# Designing a minibinder for a putative gamma-glutamylcyclotransferase

The target is a putative gamma-glutamylcyclotransferase from Penicillium.

Target sequence: MTQSPTNTSYPNDPFQEEYYFFYGTLTHPPLLSRILANPHSPDLRPAHITGWPCMMWGDYPALIKSSPNDTITGLAYEVRSIRERERLVQHGTTAYRIEVCTIYFEDGTCTVGKTFVWDGDVDGLREGVFDLRDWLLQEKEFSVR

Starting binder sequence: MDIEEKFRRALKRVERAARRLRRASKNGSSRRRIKRLRNIIKILLLQLRDILLLFFGYFYEEQ

Structure prediction before any mutation:
């Protein structure tokens, strides 16, 4: 019988995995991989959330005040370590705050997770739809007069 | 446009916005205009940061 370390059943087990829902630049696996410091492509699951209308601030999408009729599609990632969570939080909270949401997957299951909601100036928000390919190729300038 | 050119344009956008903010502050512009310029700079810095991560990969891990 192989001996196990006496600490295999520590009562304070580590990090609980949790899903984060992405709907902007973090749906781009090379960017997400670098933010997570993970050389492998992240496992991103198609999903949607409800209750958060999405607008645009410049070239970035922005979930705003909760509204029960709104649906946005995106990708969900299961954060698997404290290190990954810290990196995501540090990246995402420059202009966004974290909010709890229900994430609905294509297989009909759902889970409670988190997403990034706009926490900046509301006066610059405009109607629009984020398109990752446009963001990656973009030549637009922010229009502030 | 490749990522290097995208970085140069993003950097120029931040520079222009910073100049506008400095001028607006010097000229006593309204609080609303100052706040708007600061928010523009925040999102331009986020865009620059995303491009740096895509272009240089390990910027946050240096040190």
């Amino acid at each position: 019988m192989t001996q196990s370390p006496t600490n295999t059943s520590y009562p304070n087990d580590p990090f609980q995995e949790e899903y984060y829902f992405f709907y902007g630049t973090l749906t781009h696996p090379p960017l997400l991989s670098r933010i997570l410091a993970n050389p492998h492509s992240p496992d991103l699951r198609p999903a949607h959330i409800t209750g958060w209308p999405c607008m645009m601030w410049g070239d970035y999408p922005a979930l705003i005040k909760s509204s029960p009729n709104d649906t946005i599609t995106g990708l969900a990632y299961e954060v698997r370590s404290i290190r990954e969570r810290e990196r995501l939080v540090q990246h995402g909270t420059t202009a966004y705050r974290i909010e709890v949401c229900t994430i609905y997957f294509e297989d009909g299951t759902c889970t409670v997770g988190k997403t990034f909601v706009w926490d900046g100036d509301v006066d610059g928000l405009r109607e629009g739809v984020f398109d990752l390919r446009d963001w990656l190729l973009q030549e637009k300038e922010f229009s502030v007069r | 446009m490749d990522i290097e050119e995208k970085f140069r344009r993003a950097l120029k956008r931040v520079e222009r916005a910073a100049r506008r903010l400095r001028r607006a502050s010097k000229n006593g512009s309204s609080r609303r205009r100052i706040k708007r310029l600061r928010n523009i700079i925040k999102i331009l810095l986020l865009q620059l940061r995303d491009i740096l991560l895509l272009f240089f990969g390990y910027f946050y891990e240096e040190q």

All structures and binding effects described here, however reasonable they look, are computed and not measured.

## Candidate 1

Gln47Glu + Leu54Tyr + Tyr58Asp is predicted to bind worse than the parent sequence, which for now is the starting design. The changes add two acids to the binder's second helix and replace a leucine with a larger aromatic residue. Neither sequence can be placed reliably on the target, so contacts cannot explain the difference.

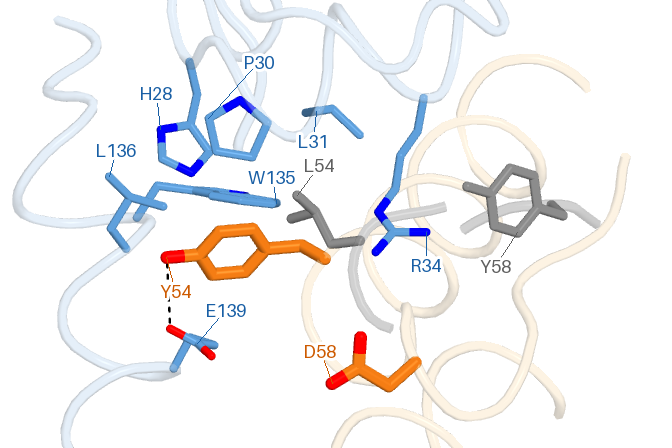
Binder changes Leu54Tyr and Tyr58Asp with target Pro30, Leu31, Arg34 and Trp135, with old side chains in gray, new ones in orange and target residues in blue. These views use one predicted model apiece and draw its polar contacts as dashes; the text counts only contacts that most of the models share.

## Candidate 2

With Leu46Tyr + Leu54Ser, predicted affinity falls. Two leucines on the binder's second helix give way to hydroxyl-bearing residues, one large and one small. Serine offers little nonpolar surface and favors a helix less than leucine does, but the binding position is too uncertain to tie the loss to either property.

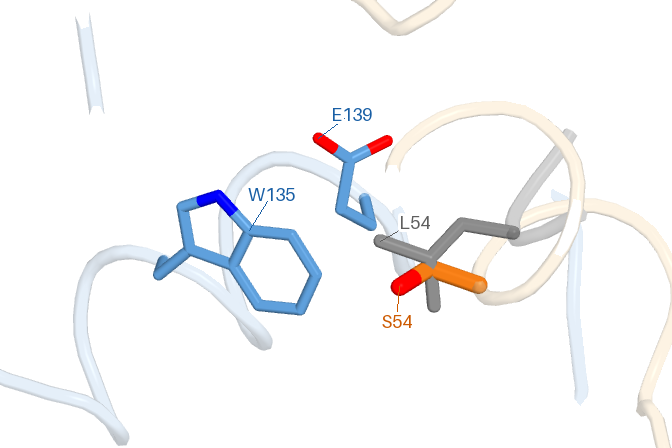
Binder change Leu54Ser with target Trp135 and Glu139, the old binder superimposed on the new pose.

## Candidate 3

Ile40Trp + Asp50Leu is also predicted to bind worse. The second helix gains a bulky ring and trades an acid for a hydrophobic side chain. This extra nonpolar surface does not produce a well-defined complex.

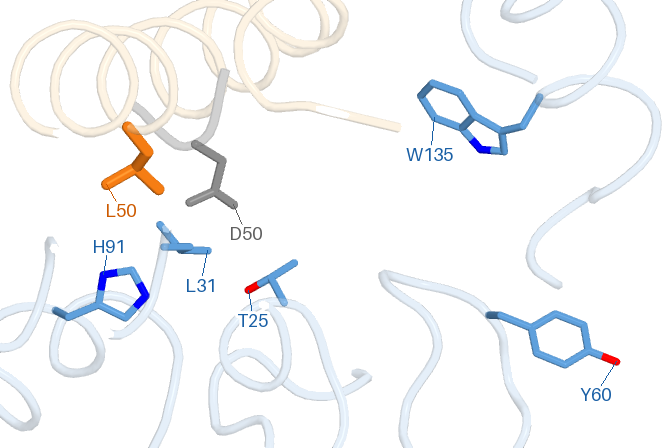
Binder change Asp50Leu with target Thr25, Leu31, Tyr60, His91 and Trp135.

## Candidate 4

Leu46Tyr + Gln47Lys + Arg49Asn lowers predicted affinity. Together the changes shift a positive charge along the second helix and put an aromatic ring beside it. The binder's placement remains unsettled, and the three effects cannot be separated.

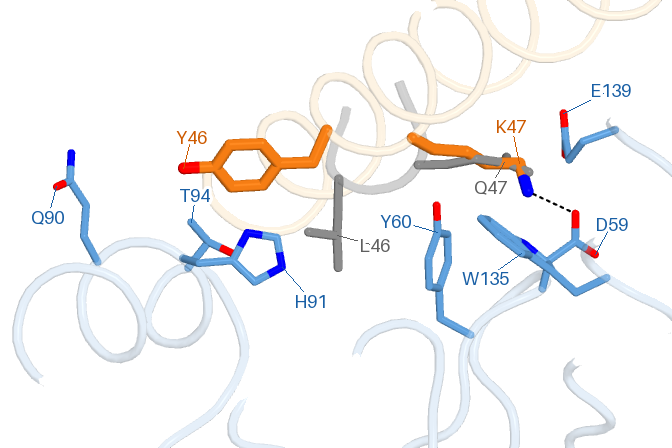
Binder changes Leu46Tyr and Gln47Lys with target Asp59, Tyr60, His91 and Trp135.

## Candidate 5

For Lys6Glu + Arg13Val, the prediction is worse binding. The binder's first helix loses two basic residues and gains an acid and a beta-branched valine. The altered charge or weaker helix preference could matter, though there are no trustworthy contacts to check this against.

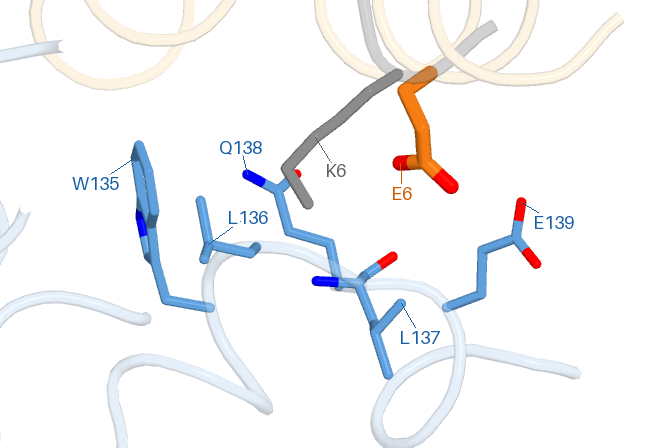
Binder change Lys6Glu with the target stretch from Trp135 to Glu139.

## Candidate 6

Ile40Phe + Gln47Trp + Asp50Tyr is predicted to bind worse than the parent sequence. Three aromatic residues now line one side of the second helix. Such rings can bury much surface where a target has room for them, but here no dependable binding mode emerges.

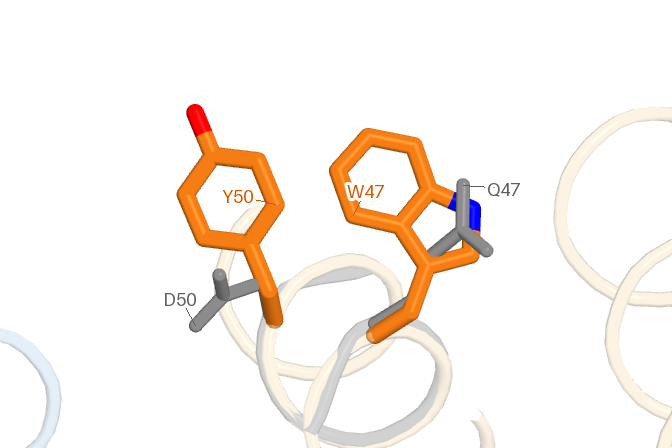
Binder changes Asp50Tyr and Gln47Trp, the old binder superimposed on the new pose, with no target residue near enough to draw.

## Candidate 7

Predicted affinity falls with Arg9His + Asp50Asn. The first helix loses a long basic side chain, while the second exchanges an acid for an amide of similar shape. The model again leaves the interface unresolved.

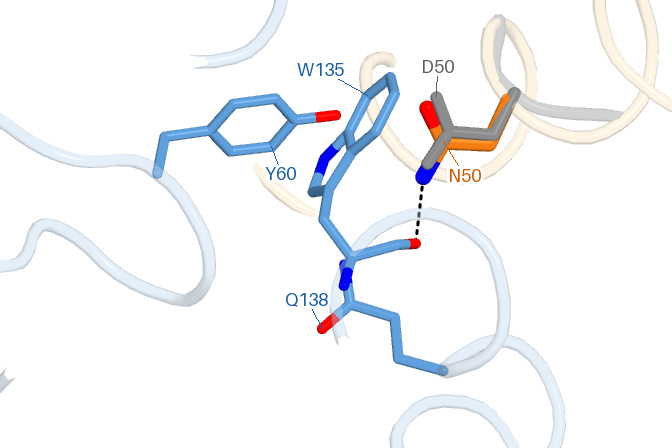
Binder change Asp50Asn with target Tyr60, Trp135 and Gln138, the old binder superimposed on the new pose.

## Candidate 8

Arg9Glu + Leu46Lys is predicted to bind worse. One change reverses a charge on the first helix, and the other puts a charge in place of a leucine on the second. Without a credible complex, the cause stays open.

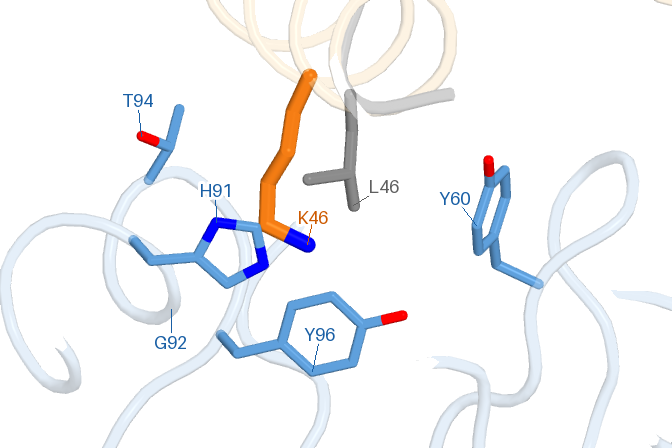
Binder change Leu46Lys with target Tyr60, His91, Thr94 and Tyr96.

## Candidate 9

With Leu46Glu + Glu61Arg, predicted affinity falls and the starting design remains the parent sequence. The pose is still uncertain. Tyrosine, lysine and glutamate at binder position 46 have now all appeared in poorer candidates, which hints that leucine suits it, although each came with other changes.

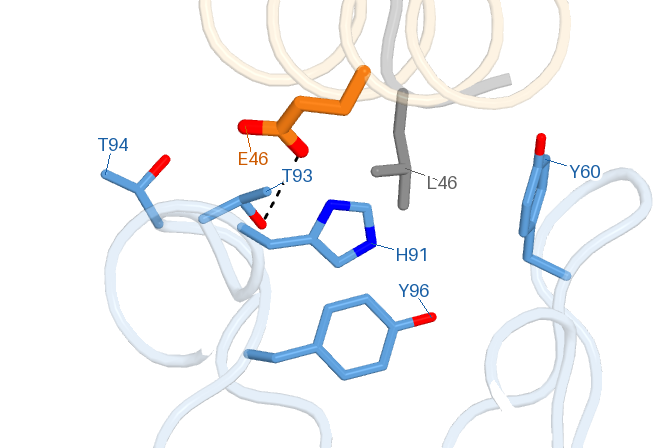
Binder change Leu46Glu with target Tyr60, His91, Thr94 and Tyr96.

## Candidate 10

Gln47Lys + Leu53Ile is predicted to bind far better and becomes the parent sequence. For the first time, the binder takes a well-defined position on the target.

Binder Lys47 lies against target Asp59, Tyr60 and Trp135. It forms a salt bridge with that aspartate and hydrogen bonds involving the backbone at the two aromatic residues. Further along the second helix, binder Ile53 meets target Leu31 and Ile35. Lysine plausibly fits because its long aliphatic stem can rest among rings while its tip reaches an acid, and isoleucine matches the aliphatic patch. Neither change can take the credit alone, and Gln47Lys did not rescue candidate 4, so its value appears to depend on the surrounding sequence.

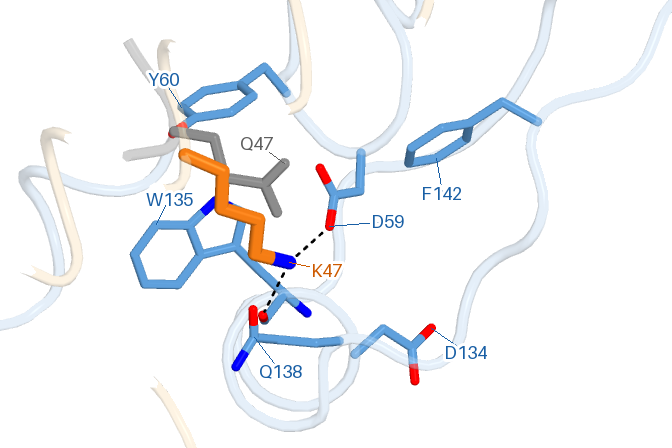
Binder change Gln47Lys with target Asp59, Tyr60, Trp135 and Phe142.

## Candidate 11

Lys6Arg + Ile40Asn + Gly57Tyr raises predicted affinity, and all three changes carry forward.

On the first helix, binder Arg6 keeps the lysine's hydrogen bond to the backbone of target Leu136 and also leans against target Leu136 and Leu137. On the second, binder Ile40 touched target Phe142, whereas the asparagine touches target Val144. Binder Gly57 only grazed target Arg34, but the tyrosine covers both that residue and target Pro30. A ring is a good partner for proline and for the stem of arginine, and replacing glycine may also steady the helix.

Elsewhere, binder Leu54 gains contact with target Trp135 and loses a backbone hydrogen bond with target Arg34, while binder Ile43 leaves target Phe142. Better coverage at this end of the second helix is a plausible, though untested, source of the gain.

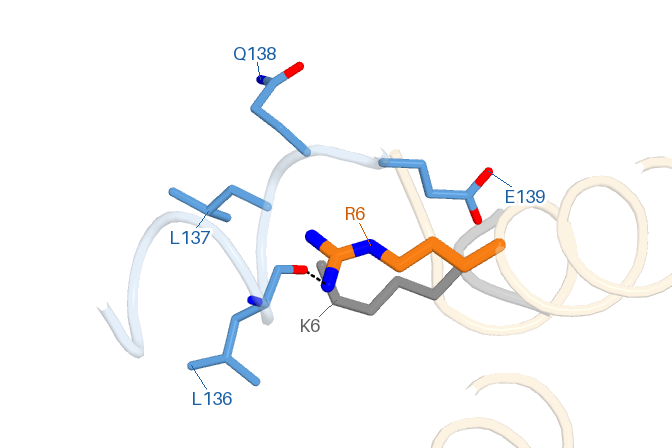
Binder change Lys6Arg with target Leu136, Leu137, Gln138 and Glu139.

## Candidate 12

Ile43Val + Ile53Leu leaves predicted affinity about level, so the parent sequence stays. Binder Ile43 contacts target Trp57 and Gly58, and the smaller valine contacts target Trp57, Tyr60 and Trp118. At binder position 53, leucine touches the same target residues as isoleucine: Leu31, Arg34 and Ile35.

Nearby, the salt bridges from binder Lys35 to target Asp121 and Asp123 disappear, as does the hydrogen bond from binder Asn39 to target Trp57. In exchange, binder Arg32 pairs with target Asp123, binder Arg36 reaches target Trp57, and binder Asn39 reaches target Gly120. Both changed positions seem to tolerate a similar aliphatic residue. Since the original leucine returns without evident cost, isoleucine at position 53 appears dispensable in this setting.

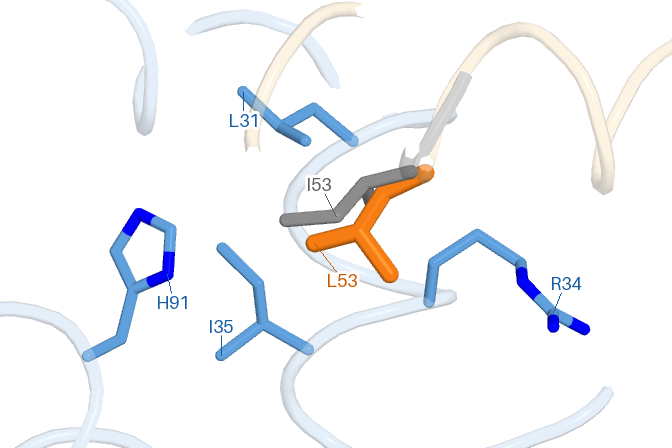
Binder change Ile53Leu with target Leu31, Arg34, Ile35 and His91.

## Candidate 13

Arg33His + Asn40Ile + Leu54Ala is predicted to bind far worse and is dropped. Binder Arg33 hydrogen bonds to the backbone of target Val144 and Arg145 and lies along the latter, while the shorter histidine only brushes target Val144. Binder position 40 touches that valine with either side chain.

Binder Leu54 sits among target His28, Pro30, Leu31 and Trp135, but alanine keeps only the contact with target Leu31. Binder Tyr57 also loses target Pro30. The large drop probably reflects an underfilled hydrophobic site, the lost hold on the end of the target chain, or both.

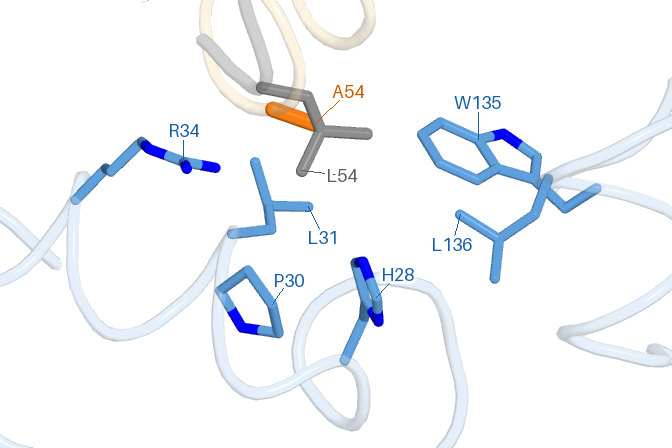
Binder change Leu54Ala with target His28, Pro30, Leu31 and Trp135.

## Candidate 14

Predicted affinity falls sharply with Leu37Val + Asp50Met, and the change is not kept. In the parent sequence, binder Leu37 touches target Val144, and binder Asp50 sits against target Tyr60 and Trp135, accepting a hydrogen bond from the tyrosine. After the changes, the binder no longer has a reliable position.

Methionine cannot reproduce the hydrogen bonding of a carboxylate, so the aspartate may be a polar anchor despite its aromatic surroundings. Leucine, tyrosine and asparagine there also appeared in poorer candidates, though never alone and never with a clear pose. The valine, shorter and less suited to a helix than leucine, may share the blame.

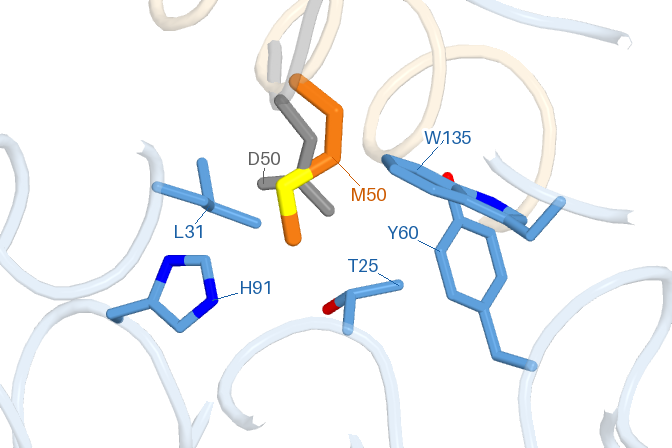
Binder change Asp50Met with target Thr25, Leu31, Tyr60, His91 and Trp135.

## Candidate 15

Lys35Met + Leu37Phe + Asn39Tyr is predicted to bind worse, leaving the parent sequence in place. Binder Lys35 forms salt bridges with target Asp121 and Asp123, whereas methionine finds no lasting partner. Binder Phe37 keeps the leucine's contact with target Val144. Binder Tyr39 rests on target Asp121 but lacks the asparagine's hydrogen bond to target Trp57. Trading polar interactions for nonpolar bulk beside an acidic target loop is a likely reason for the decline.

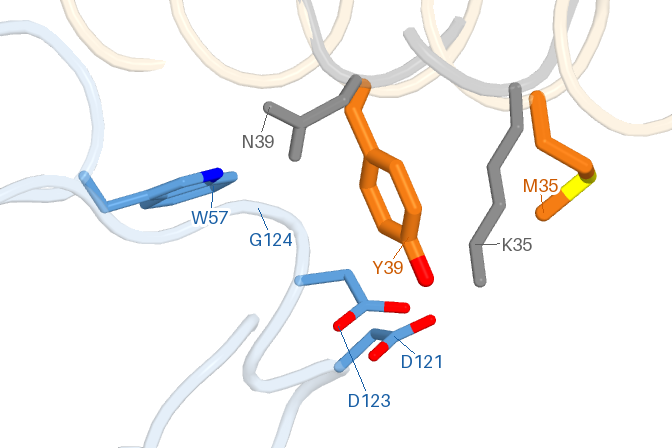
Binder changes Asn39Tyr and Lys35Met with target Trp57, Asp121, Asp123 and Gly124.

## Candidate 16

With Asn39Thr + Leu45Lys, predicted affinity rises, and this candidate becomes the parent sequence. Binder Thr39 gives up the asparagine's hydrogen bond to target Trp57 but nestles against target Trp57, Trp118, Gly120 and Asp121, hydrogen bonding to the aspartate's backbone. Threonine's compact pairing of methyl and hydroxyl seems to suit this junction of rings and loop. Binder position 45 has no persistent target contact before or after, so any contribution from the lysine is probably indirect.

Binder Arg6 adds a hydrogen bond to the backbone of target Trp135, binder Arg32 pairs with target Asp123, and binder Arg36 meets target Trp57. Binder Leu37 leaves target Val144, and binder Lys35 loses both salt bridges, which suggests that those particular pairings are not essential.

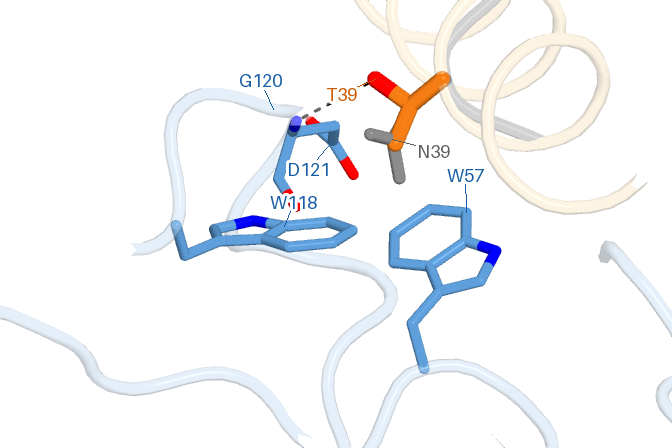
Binder change Asn39Thr with target Trp57, Trp118, Gly120 and Asp121, the old binder superimposed on the new pose.

## Candidate 17

Asp2Thr + Lys35Arg makes little difference to predicted affinity and is not carried forward. Binder position 2, in the opening loop, makes no stable target contact with either residue. Binder Lys35 touches target Asp121, and arginine adds a salt bridge to it. However, binder Arg36 loses contact with that aspartate, and binder Arg6 loses its hydrogen bond to the backbone of target Leu136. These losses may offset the new ion pair, or the pair may simply be worth little.

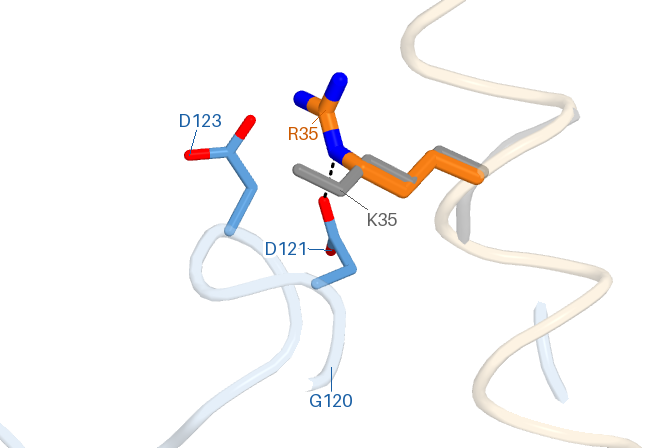
Binder change Lys35Arg with target Gly120, Asp121 and Asp123.

## The best design

Candidate 16 is the best overall. It carries Lys6Arg + Asn39Thr + Ile40Asn + Leu45Lys + Gln47Lys + Leu53Ile + Gly57Tyr, has a confidently modelled interface, and is predicted to bind far better than the starting design.

Final binder sequence: MDIEERFRRALKRVERAARRLRRASKNGSSRRRIKRLRTNIKILKLKLRDILILFFYYFYEEQ

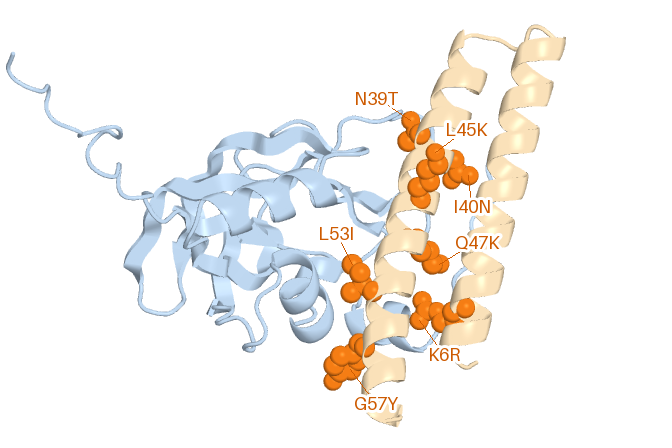
The whole final complex, with the target in pale blue, the binder in pale orange and side chains that differ from the start as orange spheres.

## What the predictions favor against this target

The binder's second helix carries most of the modelled interface. At its center, the predictions favor lysine at binder position 47, paired with target Asp59, and aspartate at position 50, which in the final model hydrogen bonds to target Thr25, Tyr60 and His91.

Hydrophobic residues flank this polar pair. Binder position 43 takes isoleucine or valine against target Trp57, Tyr60 and Trp118, and binder Leu46 meets target Tyr60 and His91. Binder position 53 takes isoleucine or leucine against target Leu31 and Ile35. Binder Leu54 fills the site by target His28, Leu31 and Trp135, and binder Tyr57 covers target Pro30.

Compact polar residues appear to suit the area around target Trp57, with binder Thr39 reaching the backbone of target Asp121 and binder Asn40 hydrogen bonding to the tryptophan. Basic residues line the edges: binder Arg32 pairs with target Asp123, binder Arg9 and Arg13 pair with target Glu139, and binder Arg6 binds the backbone of target Trp135 and Leu136.

The predictions argue against replacing binder Asp50 or Leu46, shrinking binder Leu54 or Arg33, and putting nonpolar bulk beside the target's acidic loop. Every candidate combines several changes, so these preferences are inferences and may depend on their neighbors.